Engineer: A phenylalanine lies among aspartates at this site on a Flavobacterium lipocalin-like domain-containing protein. Our binder is a nanobody, numbered sequentially.

Target: MKKITYFLLALAGCMWAGCSSDDDGNNNNQNADIVGTYRMTAFNSPTAIDYDDDGDSSVNMMTESDCYNNTVMTLNEDGTFTSTYNGVGISSGVSSCASSVNSSGTWTRTGNTIATTTTAGGSGTNSWTWNSSGTTLSRTQANAQYPSINATTGDFEYGTGNVGYTYTLQ

Starting binder: QVKLEESGGGLVQAGGSLRLSCAASGRISSGYSMGWFRQTPGKERELVAAIRLKDDKTHYADSVKGRFTISRDNAKSTVYLQMNSLKPEDTAVYYCAALSYVSPDNYWGPGTQVTVSS

Here is the predicted structure of the unmutated complex.
């Protein structure tokens, strides 16, 4: 009798909106294909850039700078995610590898669409497209800033435009 | 592994001049900028001046423009900061740095104190 009462109270405590079986059930075998750690493999700017001055230019900034290396996002079975972003920063006319940006939050899935909601180290919701053939998550961000070089002055400056991100499951 | 070492700091009267030097222990590639940051207690480091090694393009903080000059000696891997018309507000620890936009390897010196008395 006392054990049943405490068990029912524990279930009642889990009967809050966040403890439903639907919230707990999203990490079944249906999500096994997308759970894991992703590494960023492309960061595409709107225009080709020769940022490392090697005579070759690319829309993929990861071929132009090692500052983007080790940019990762982990989707956990429990519906949480963590992220570490590395990249190039520009401050006061000087460009360098920026400090890592760490964030975390939750994710949900509808078919091939993954929504990530950042709750720490940032905010907002991003929509990702899952591609099973390449095991990738990709998205486009409109009106984003990206590191660039002014063609006339040679100064470091942020451009603004549509950027693309591709993350590949490891 | 490159090490940076500052010299030339010290105490100076307002209106005076100092010249800081930063020596690198090895070659620093043209994919770097070298420069000077300063910090007062309780505040973040702020850029003072930088020189881009591939083309010697310079940049200065507005607060020092016209008073400070950055230069370098390619043969010796040394960067200089000539500081003229010093003000008490220029009092800080000055750090030499080598920063790259193509590599995450950054180098910092231990810092040198500059104190400008009124």
């Amino acid at each position: 009798m006392k054990k049943i009462t405490y068990f029912l109270l524990a279930l009642a405590g889990c009967m809050w909106a966040g403890c439903s079986s639907d919230d707990d059930g999203n990490n079944n075998n249906q999500n096994a294909d997308i759970v894991g750690t992703y590494r960023m493999t492309a960061f595409n700017s709107p225009t080709a850039i020769d940022y490392d001055d090697d005579g070759d230019s690319s829309v993929n900034m990861m071929t132009e700078s090692d500052c983007y290396n080790n940019t990762v996002m982990t989707l956990n079975e429990d519906g949480t995610f963590t992220s570490t972003y590395n990249g190039v920063g520009i401050s006061s006319g000087v460009s360098s590898c920026a400090s890592s940006v760490n964030s975390s939050g939750t994710w949900t899935r509808t078919g091939n669409t993954i929504a990530t909601t950042t709750t720490a180290g940032g905010s907002g919701t991003n929509s990702w497209t899952w591609n099973s053939s390449g095991t990738t998550l990709s998205r486009t961000q409109a009106n984003a800033q990206y590191p660039s070089i002014n063609a006339t002055t040679g100064d470091f400056e942020y451009g603004t435009g549509n950027v693309g991100y591709t993350y590949t499951l490891q | 592994q490159v090490k940076l070492e500052e010299s030339g700091g010290g105490l100076v009267q307002a209106g005076g001049s100092l010249r800081l030097s930063c020596a690198a222990s090895g070659r620093i590639s043209s994919g770097y900028s070298m420069g000077w940051f300063r910090q007062t207690p309780g505040k973040e480091r702020e850029l003072v001046a930088a020189i881009r090694l591939k083309d010697d393009k310079t940049h200065y903080a507005d607060s020092v423009k016209g008073r400070f000059t950055i230069s370098r000696d390619n043969a010796k891997s040394t960067v200089y900061l000539q500081m003229n018309s010093l003000k008490p507000e220029d009092t800080a620890v000055y750090y030499c740095a080598a920063l790259s936009y193509v590599s995450p390897d950054n180098y910092w010196g231990p810092g040198t104190q500059v104190t400008v008395s009124s």

Analyst: Its CDR2 and CDR3 loops both reach that target residue, Phe156. All structures and outcomes here are computed, not measured.

Engineer: Take H59Y, S100Y, Y101V and S103M. In CDR2, His59 touches target Ser92 and Gly93. In CDR3, Ser100 bonds to Cys97's backbone, Tyr101 contacts Tyr51, Ser65, Ser95 and Phe156, and Ser103 grazes Cys67 and Cys97. How does this mutant rate?

Analyst: Very harmful, the predictions say. No reliable pose emerges. Shrinking Tyr101 while enlarging its neighbours may spoil the loop's fit.

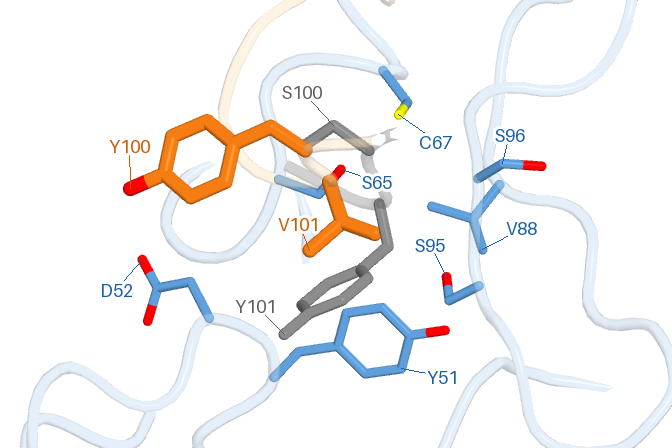
Y101V and S100Y near target Tyr51, Ser65 and Ser95, with old side chains gray, new ones orange and target residues blue. Dashes in these pictures mark polar contacts in a single prediction; a bond that most other predictions lack is treated as absent in the text.

Engineer: Do K54R, L99P, S100T and S103D sacrifice strength? Binder Lys54 skims target Asp53, and Leu99 rests on target Ser96.

Analyst: Yes, predicted strength falls sharply, with no dependable placement. Proline could distort CDR3, and aspartate adds charge near an acidic surface.

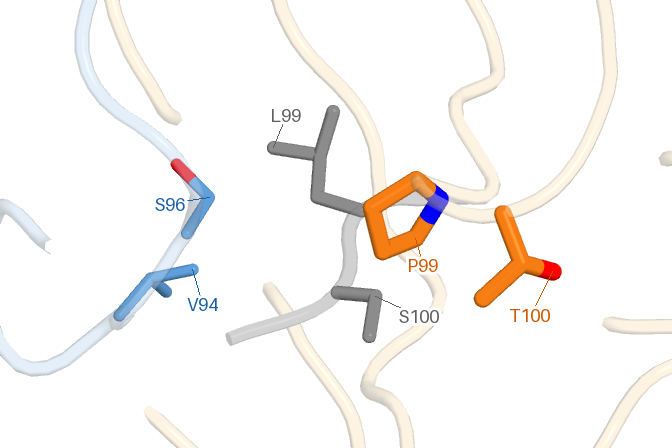
S100T and L99P overlaid on the earlier pose, by target Val94 and Ser96.

Engineer: Is L99P with S103I an improvement, changing the residues beside target Ser96 and Cys97?

Analyst: No, a large predicted regression, again without a credible pose. The recurring proline is suspect, though never tested alone.

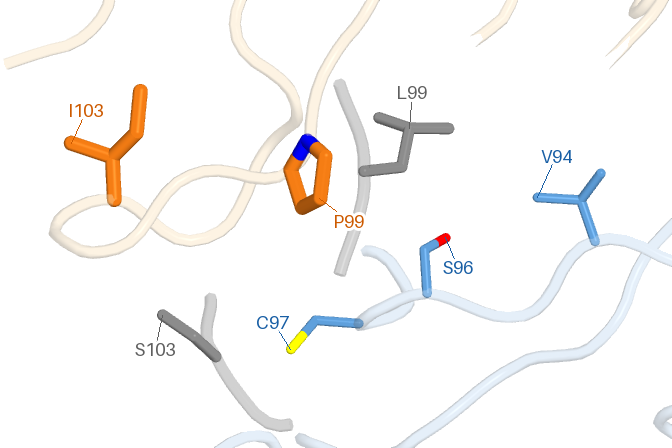
L99P and S103I overlaid on the earlier pose, by target Val94, Ser96 and Cys97.

Engineer: Rate K57S with V102Y. Binder Lys57 forms a salt bridge with target Asp155, while Val102 touches Asp52 and bonds to Asp66's backbone.

Analyst: Most likely very harmful. The docking becomes uncertain. Serine cannot supply the charge pair, and tyrosine may be too bulky.

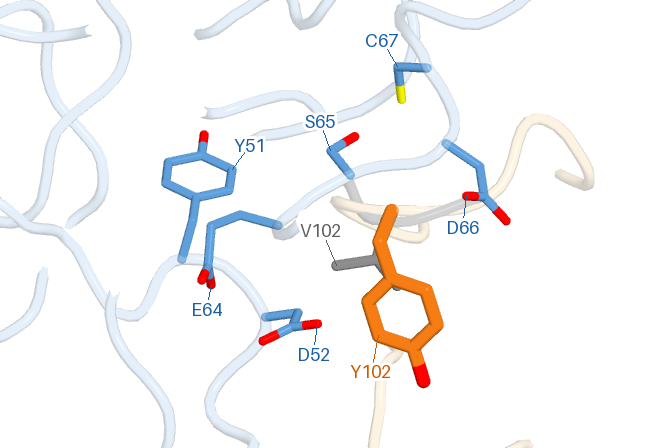
V102Y near target Asp52, Ser65 and Asp66.

Engineer: Do A50P, L99I, S103P and P104H cost strength? Binder Ala50 brushes target Val94, and Pro104 lies against Asp66 and Cys97.

Analyst: Yes, a great deal in the model, which finds no convincing arrangement. Moving prolines around may reshape the backbone.

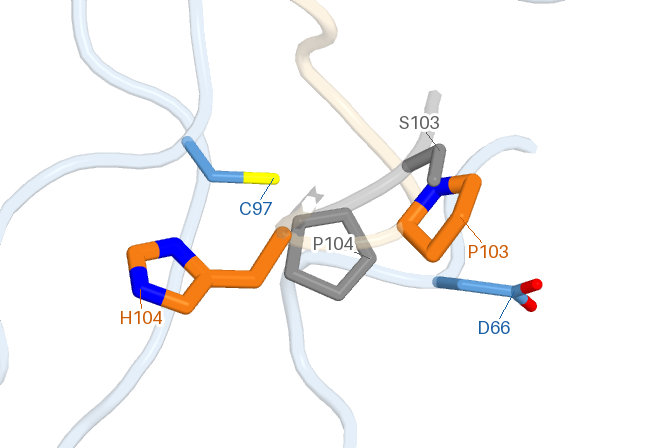
P104H and S103P overlaid on the earlier pose, by target Asp66 and Cys97.

Engineer: Do K54R, S100I, Y101A and V102S improve things? The old residues meet target Asp53, Cys97, Phe156 and Asp66, respectively.

Analyst: No, a large computed regression. Arg54 gains a salt bridge to Asp53, and Ala101 keeps the tyrosine's partners. But Ile100 lacks the Cys97 backbone bond, binder Arg52 leaves Phe156, and framework Leu47 leaves Val94. Those losses and the missing ring may outweigh the gain.

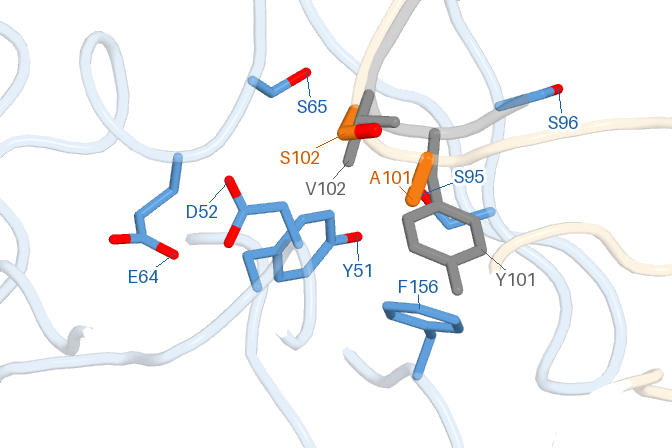
Y101A and V102S near target Tyr51, Asp52 and Phe156.

Engineer: How do H59L and L99H rate? His59 hydrogen-bonds to target Ser92's backbone, and Leu99 covers Ser96.

Analyst: Very harmful, by prediction, with no settled pose. Leucine's side chain cannot make that bond, though His99 could equally be responsible.

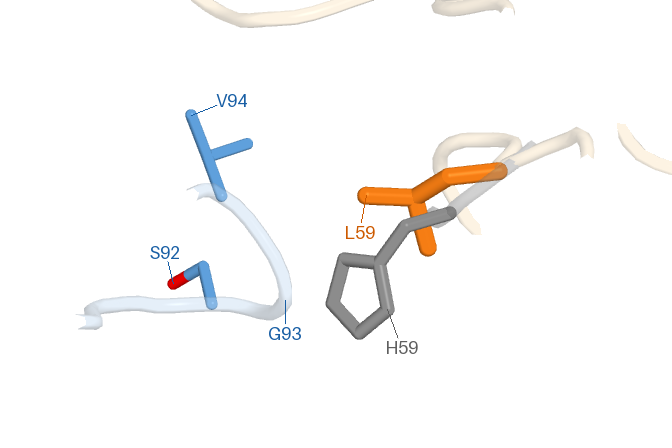
H59L near target Ser92, Gly93 and Val94.

Engineer: Do A50P and S103W give up strength? Both old residues touch the target only lightly, at Val94 and the cysteines.

Analyst: Yes, predicted strength drops. Pro50 presses against Val94 and Trp103 against Asp66, but binder Pro104 loses Asp66. The large ring may displace its neighbour.

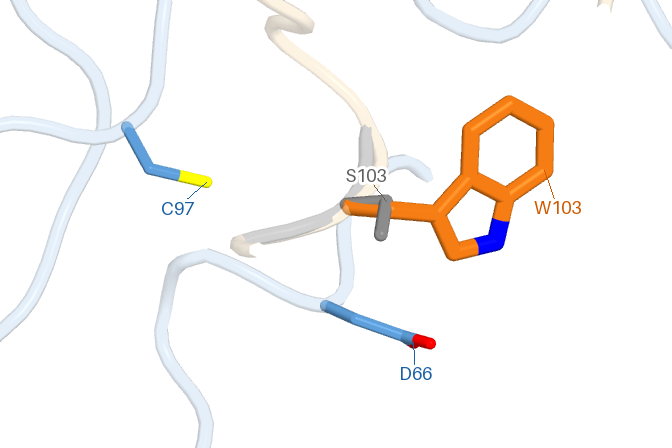
S103W near target Asp66 and Cys97.

Engineer: Are V102T and S103V an improvement? Val102 sits against target Asp52 and Asp66, and Ser103 skirts the cysteines.

Analyst: Yes, a predicted improvement, making this the best design so far. Thr102 keeps valine's contacts, and Val103 remains peripheral. Threonine's similar shape with a hydroxyl may suit the acidic surroundings, but the contacts don't settle it.

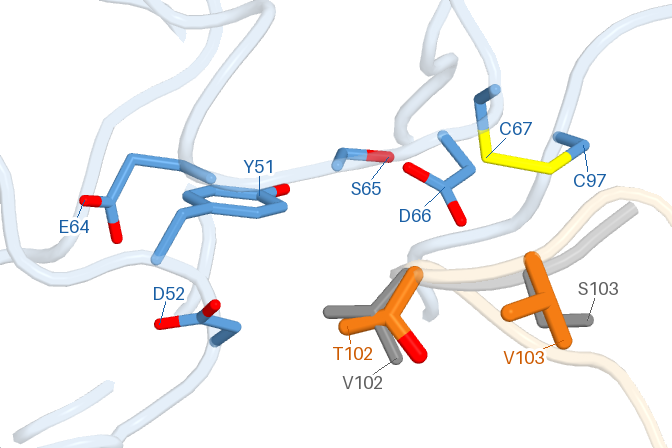
V102T and S103V near target Asp52, Asp66 and Cys97.

Engineer: On that background, rate D55N, D56G, H59N and Y101N. The CDR2 aspartates have no steady contacts, His59 now touches target Gly93, and Tyr101 lies against Tyr51 and Phe156.

Analyst: Beneficial, most likely, so all four carry forward. Asn59 hydrogen-bonds to target Ser92 and Asp155, Asn101 adds a bond to Tyr51's backbone, and binder Lys54 bonds to Asp53's. Removing two negative charges may also ease repulsion. No single substitution can be credited.

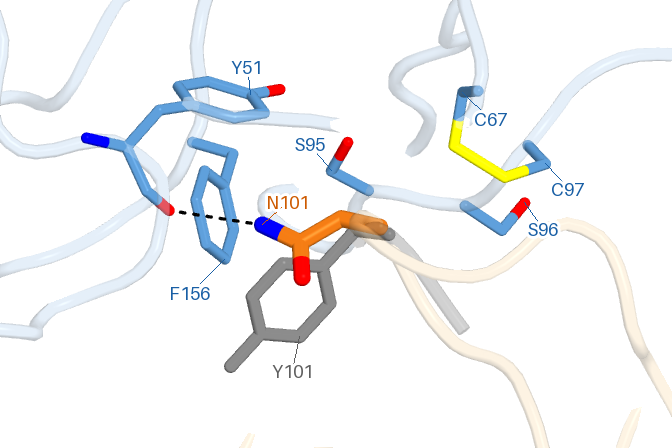
Y101N near target Tyr51, Ser95 and Phe156.

Engineer: Does S33T sacrifice strength? Ser33, in CDR1, has no steady target contact.

Analyst: No, predicted strength is about preserved. Thr33 just reaches target Val94, while Leu47 loses it and hydrogen bonds to Thr153 and Tyr51 disappear. Those contacts seem dispensable. Ser33 stays.

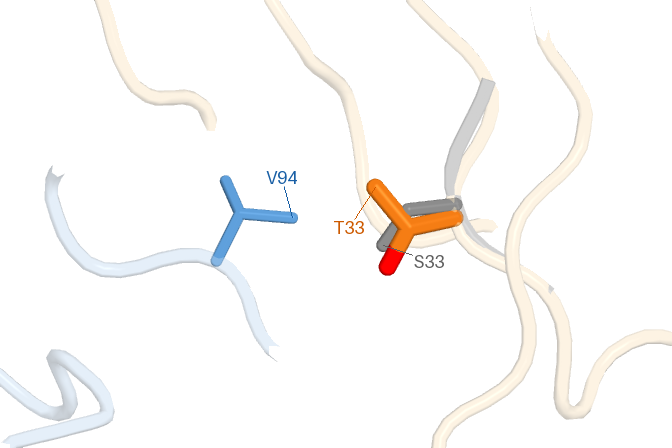
S33T beside target Val94.

Engineer: Is G31N an improvement? Gly31, also in CDR1, makes no lasting contact.

Analyst: No, modelled binding is neither better nor worse. Asn31 stays clear of the target too, which probably explains it, despite lost contacts elsewhere with target Ser92 and Ser65. Gly31 stays.

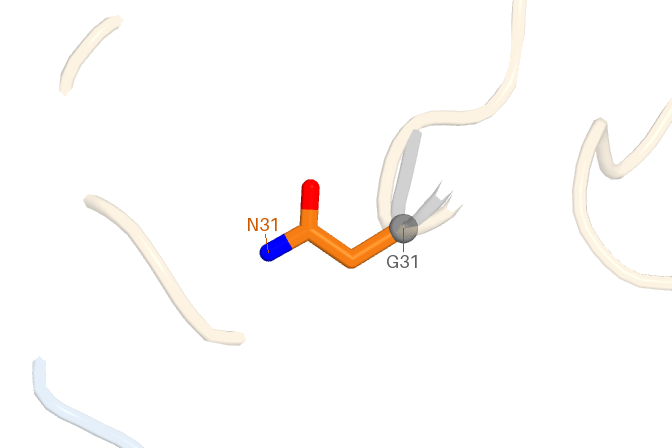
G31N, with no target residue close enough to draw.

Engineer: Rate S100D. Ser100 pairs backbone to backbone with target Cys97.

Analyst: Very harmful, according to the prediction. The backbone bond survives, so contacts don't explain it. Aspartate might disturb the loop or be repelled by the acidic site at a distance.

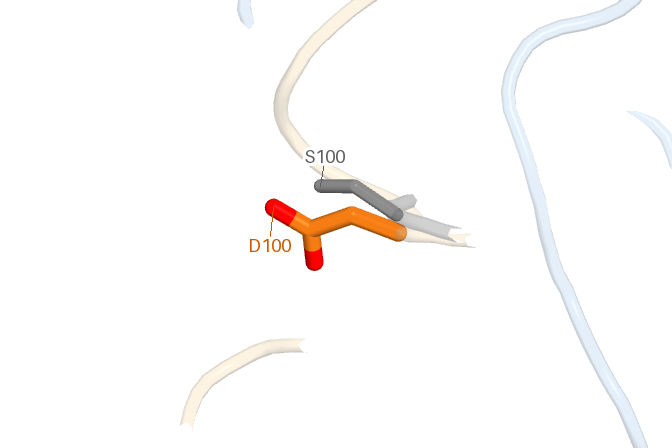
S100D, with no target residue close enough to draw.

Engineer: Do A50M, L99Q, T102D and V103H cost strength? The old residues meet target Val94, Ser96, Asp52 and the cysteines, respectively.

Analyst: Yes, the expected loss is large. Met50 leans on Val94 and Gln99 retains Ser96, but Asp102 puts negative charge beside target Asp52 and Asp66. Lys54 also loses a salt bridge to Asp53, and Leu47 loses Ser92 and Val94. Repulsion plausibly contributes.

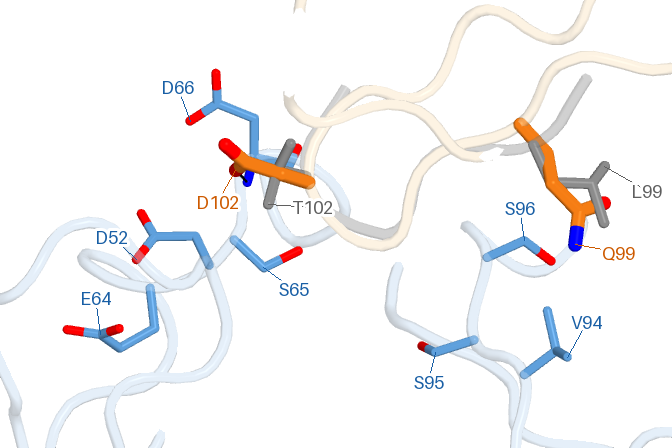
T102D and L99Q near target Asp52, Asp66 and Ser96.

Engineer: Do N59H, L99F, T102G and P104S improve binding? Asn59 bonds to target Ser92 and Asp155, Leu99 meets Ser96, and Thr102 and Pro104 both contact Asp66.

Analyst: No, a steep predicted regression, with no trustworthy pose. Adding glycine and removing proline could leave CDR3 too flexible.

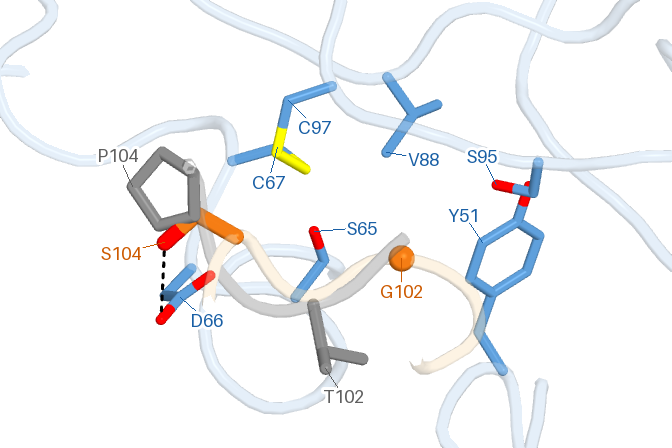
T102G and P104S near target Ser65, Asp66 and Cys97.

Engineer: Rate R52Y, K57L, N101D and N106F. Binder Arg52 bonds to target Gly154, Lys57 pairs with Asp155, Asn101 bonds to Tyr51, and CDR3's Asn106 bonds to Cys97.

Analyst: Most likely very harmful. The model cannot place it reliably. Trading away two positive charges and adding a negative one probably suits this surface poorly.

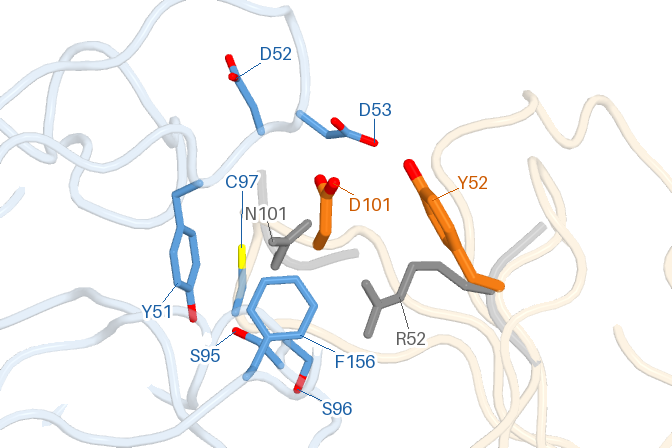
N101D and R52Y overlaid on the earlier pose, by target Tyr51, Asp52 and Phe156.

Engineer: Does N101Y sacrifice strength? Asn101 bonds to target Tyr51's backbone and touches Ser95 and Phe156.

Analyst: No, predicted strength improves, and this becomes the best design so far. The Tyr51 bond goes, as do Lys54's salt bridge and CDR2's bonds to Thr153 and Ser92. The ring probably fills the space by Tyr51 and Phe156 better. The earlier gain therefore likely came from the CDR2 substitutions accompanying Y101N.

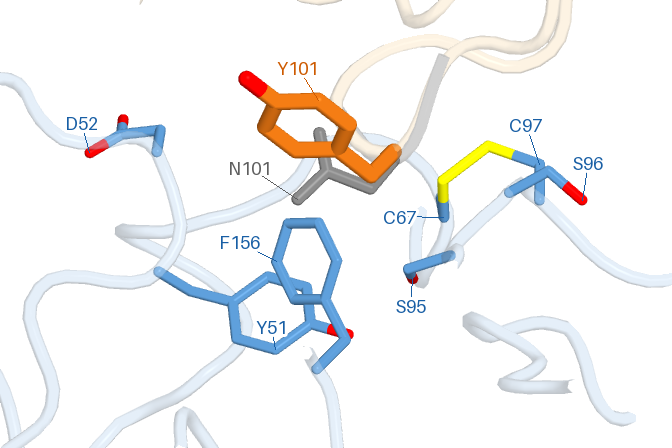
N101Y near target Tyr51, Ser95 and Phe156.

Engineer: Are R52H, N55K, L99K and S100K an improvement? Arg52 contacts target Gly154 and Phe156, Asn55 grazes Asp53, and Leu99 and Ser100 meet Ser96 and Cys97.

Analyst: No, a large predicted regression without a clear pose. Lysines may fit badly along that uncharged strand, and histidine lacks arginine's reach.

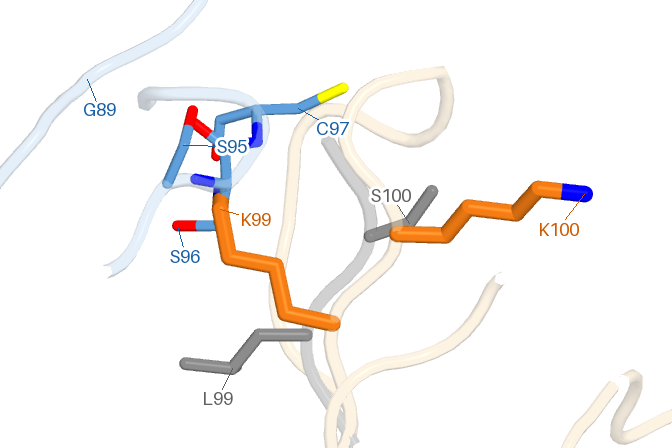
S100K and L99K overlaid on the earlier pose, by target Ser95, Ser96 and Cys97.

Engineer: Which design comes out best overall?

Analyst: The one carrying D55N, D56G, H59N, V102T and S103V. Its predicted binding is far better than the start's, with a confidently modelled interface.

Final binder: QVKLEESGGGLVQAGGSLRLSCAASGRISSGYSMGWFRQTPGKERELVAAIRLKNGKTNYADSVKGRFTISRDNAKSTVYLQMNSLKPEDTAVYYCAALSYTVPDNYWGPGTQVTVSS

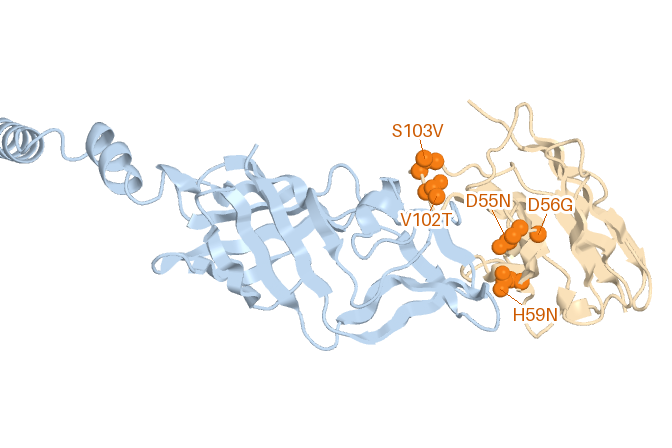
The final complex, with the target pale blue, the binder pale orange and side chains differing from the start as orange spheres.

Engineer: What does this target want from a binder?

Analyst: The predictions favor Tyr101 against target Tyr51 and Phe156, flanked by compact, uncharged Ser100 and Thr102, whose backbones bond to Cys97 and Asp66. In CDR2, they favor Arg52 at Gly154 and Phe156, Lys57 and polar Asn59 at Asp155, and neutral residues at 55 and 56. Leu99 and Pro104 look worth keeping, though they were only replaced alongside other substitutions.

They disfavor aspartate in CDR3, most clearly at 100. Less certainly, they argue against new prolines, bulky residues at 102 or 103, and lysines facing the target's uncharged strand.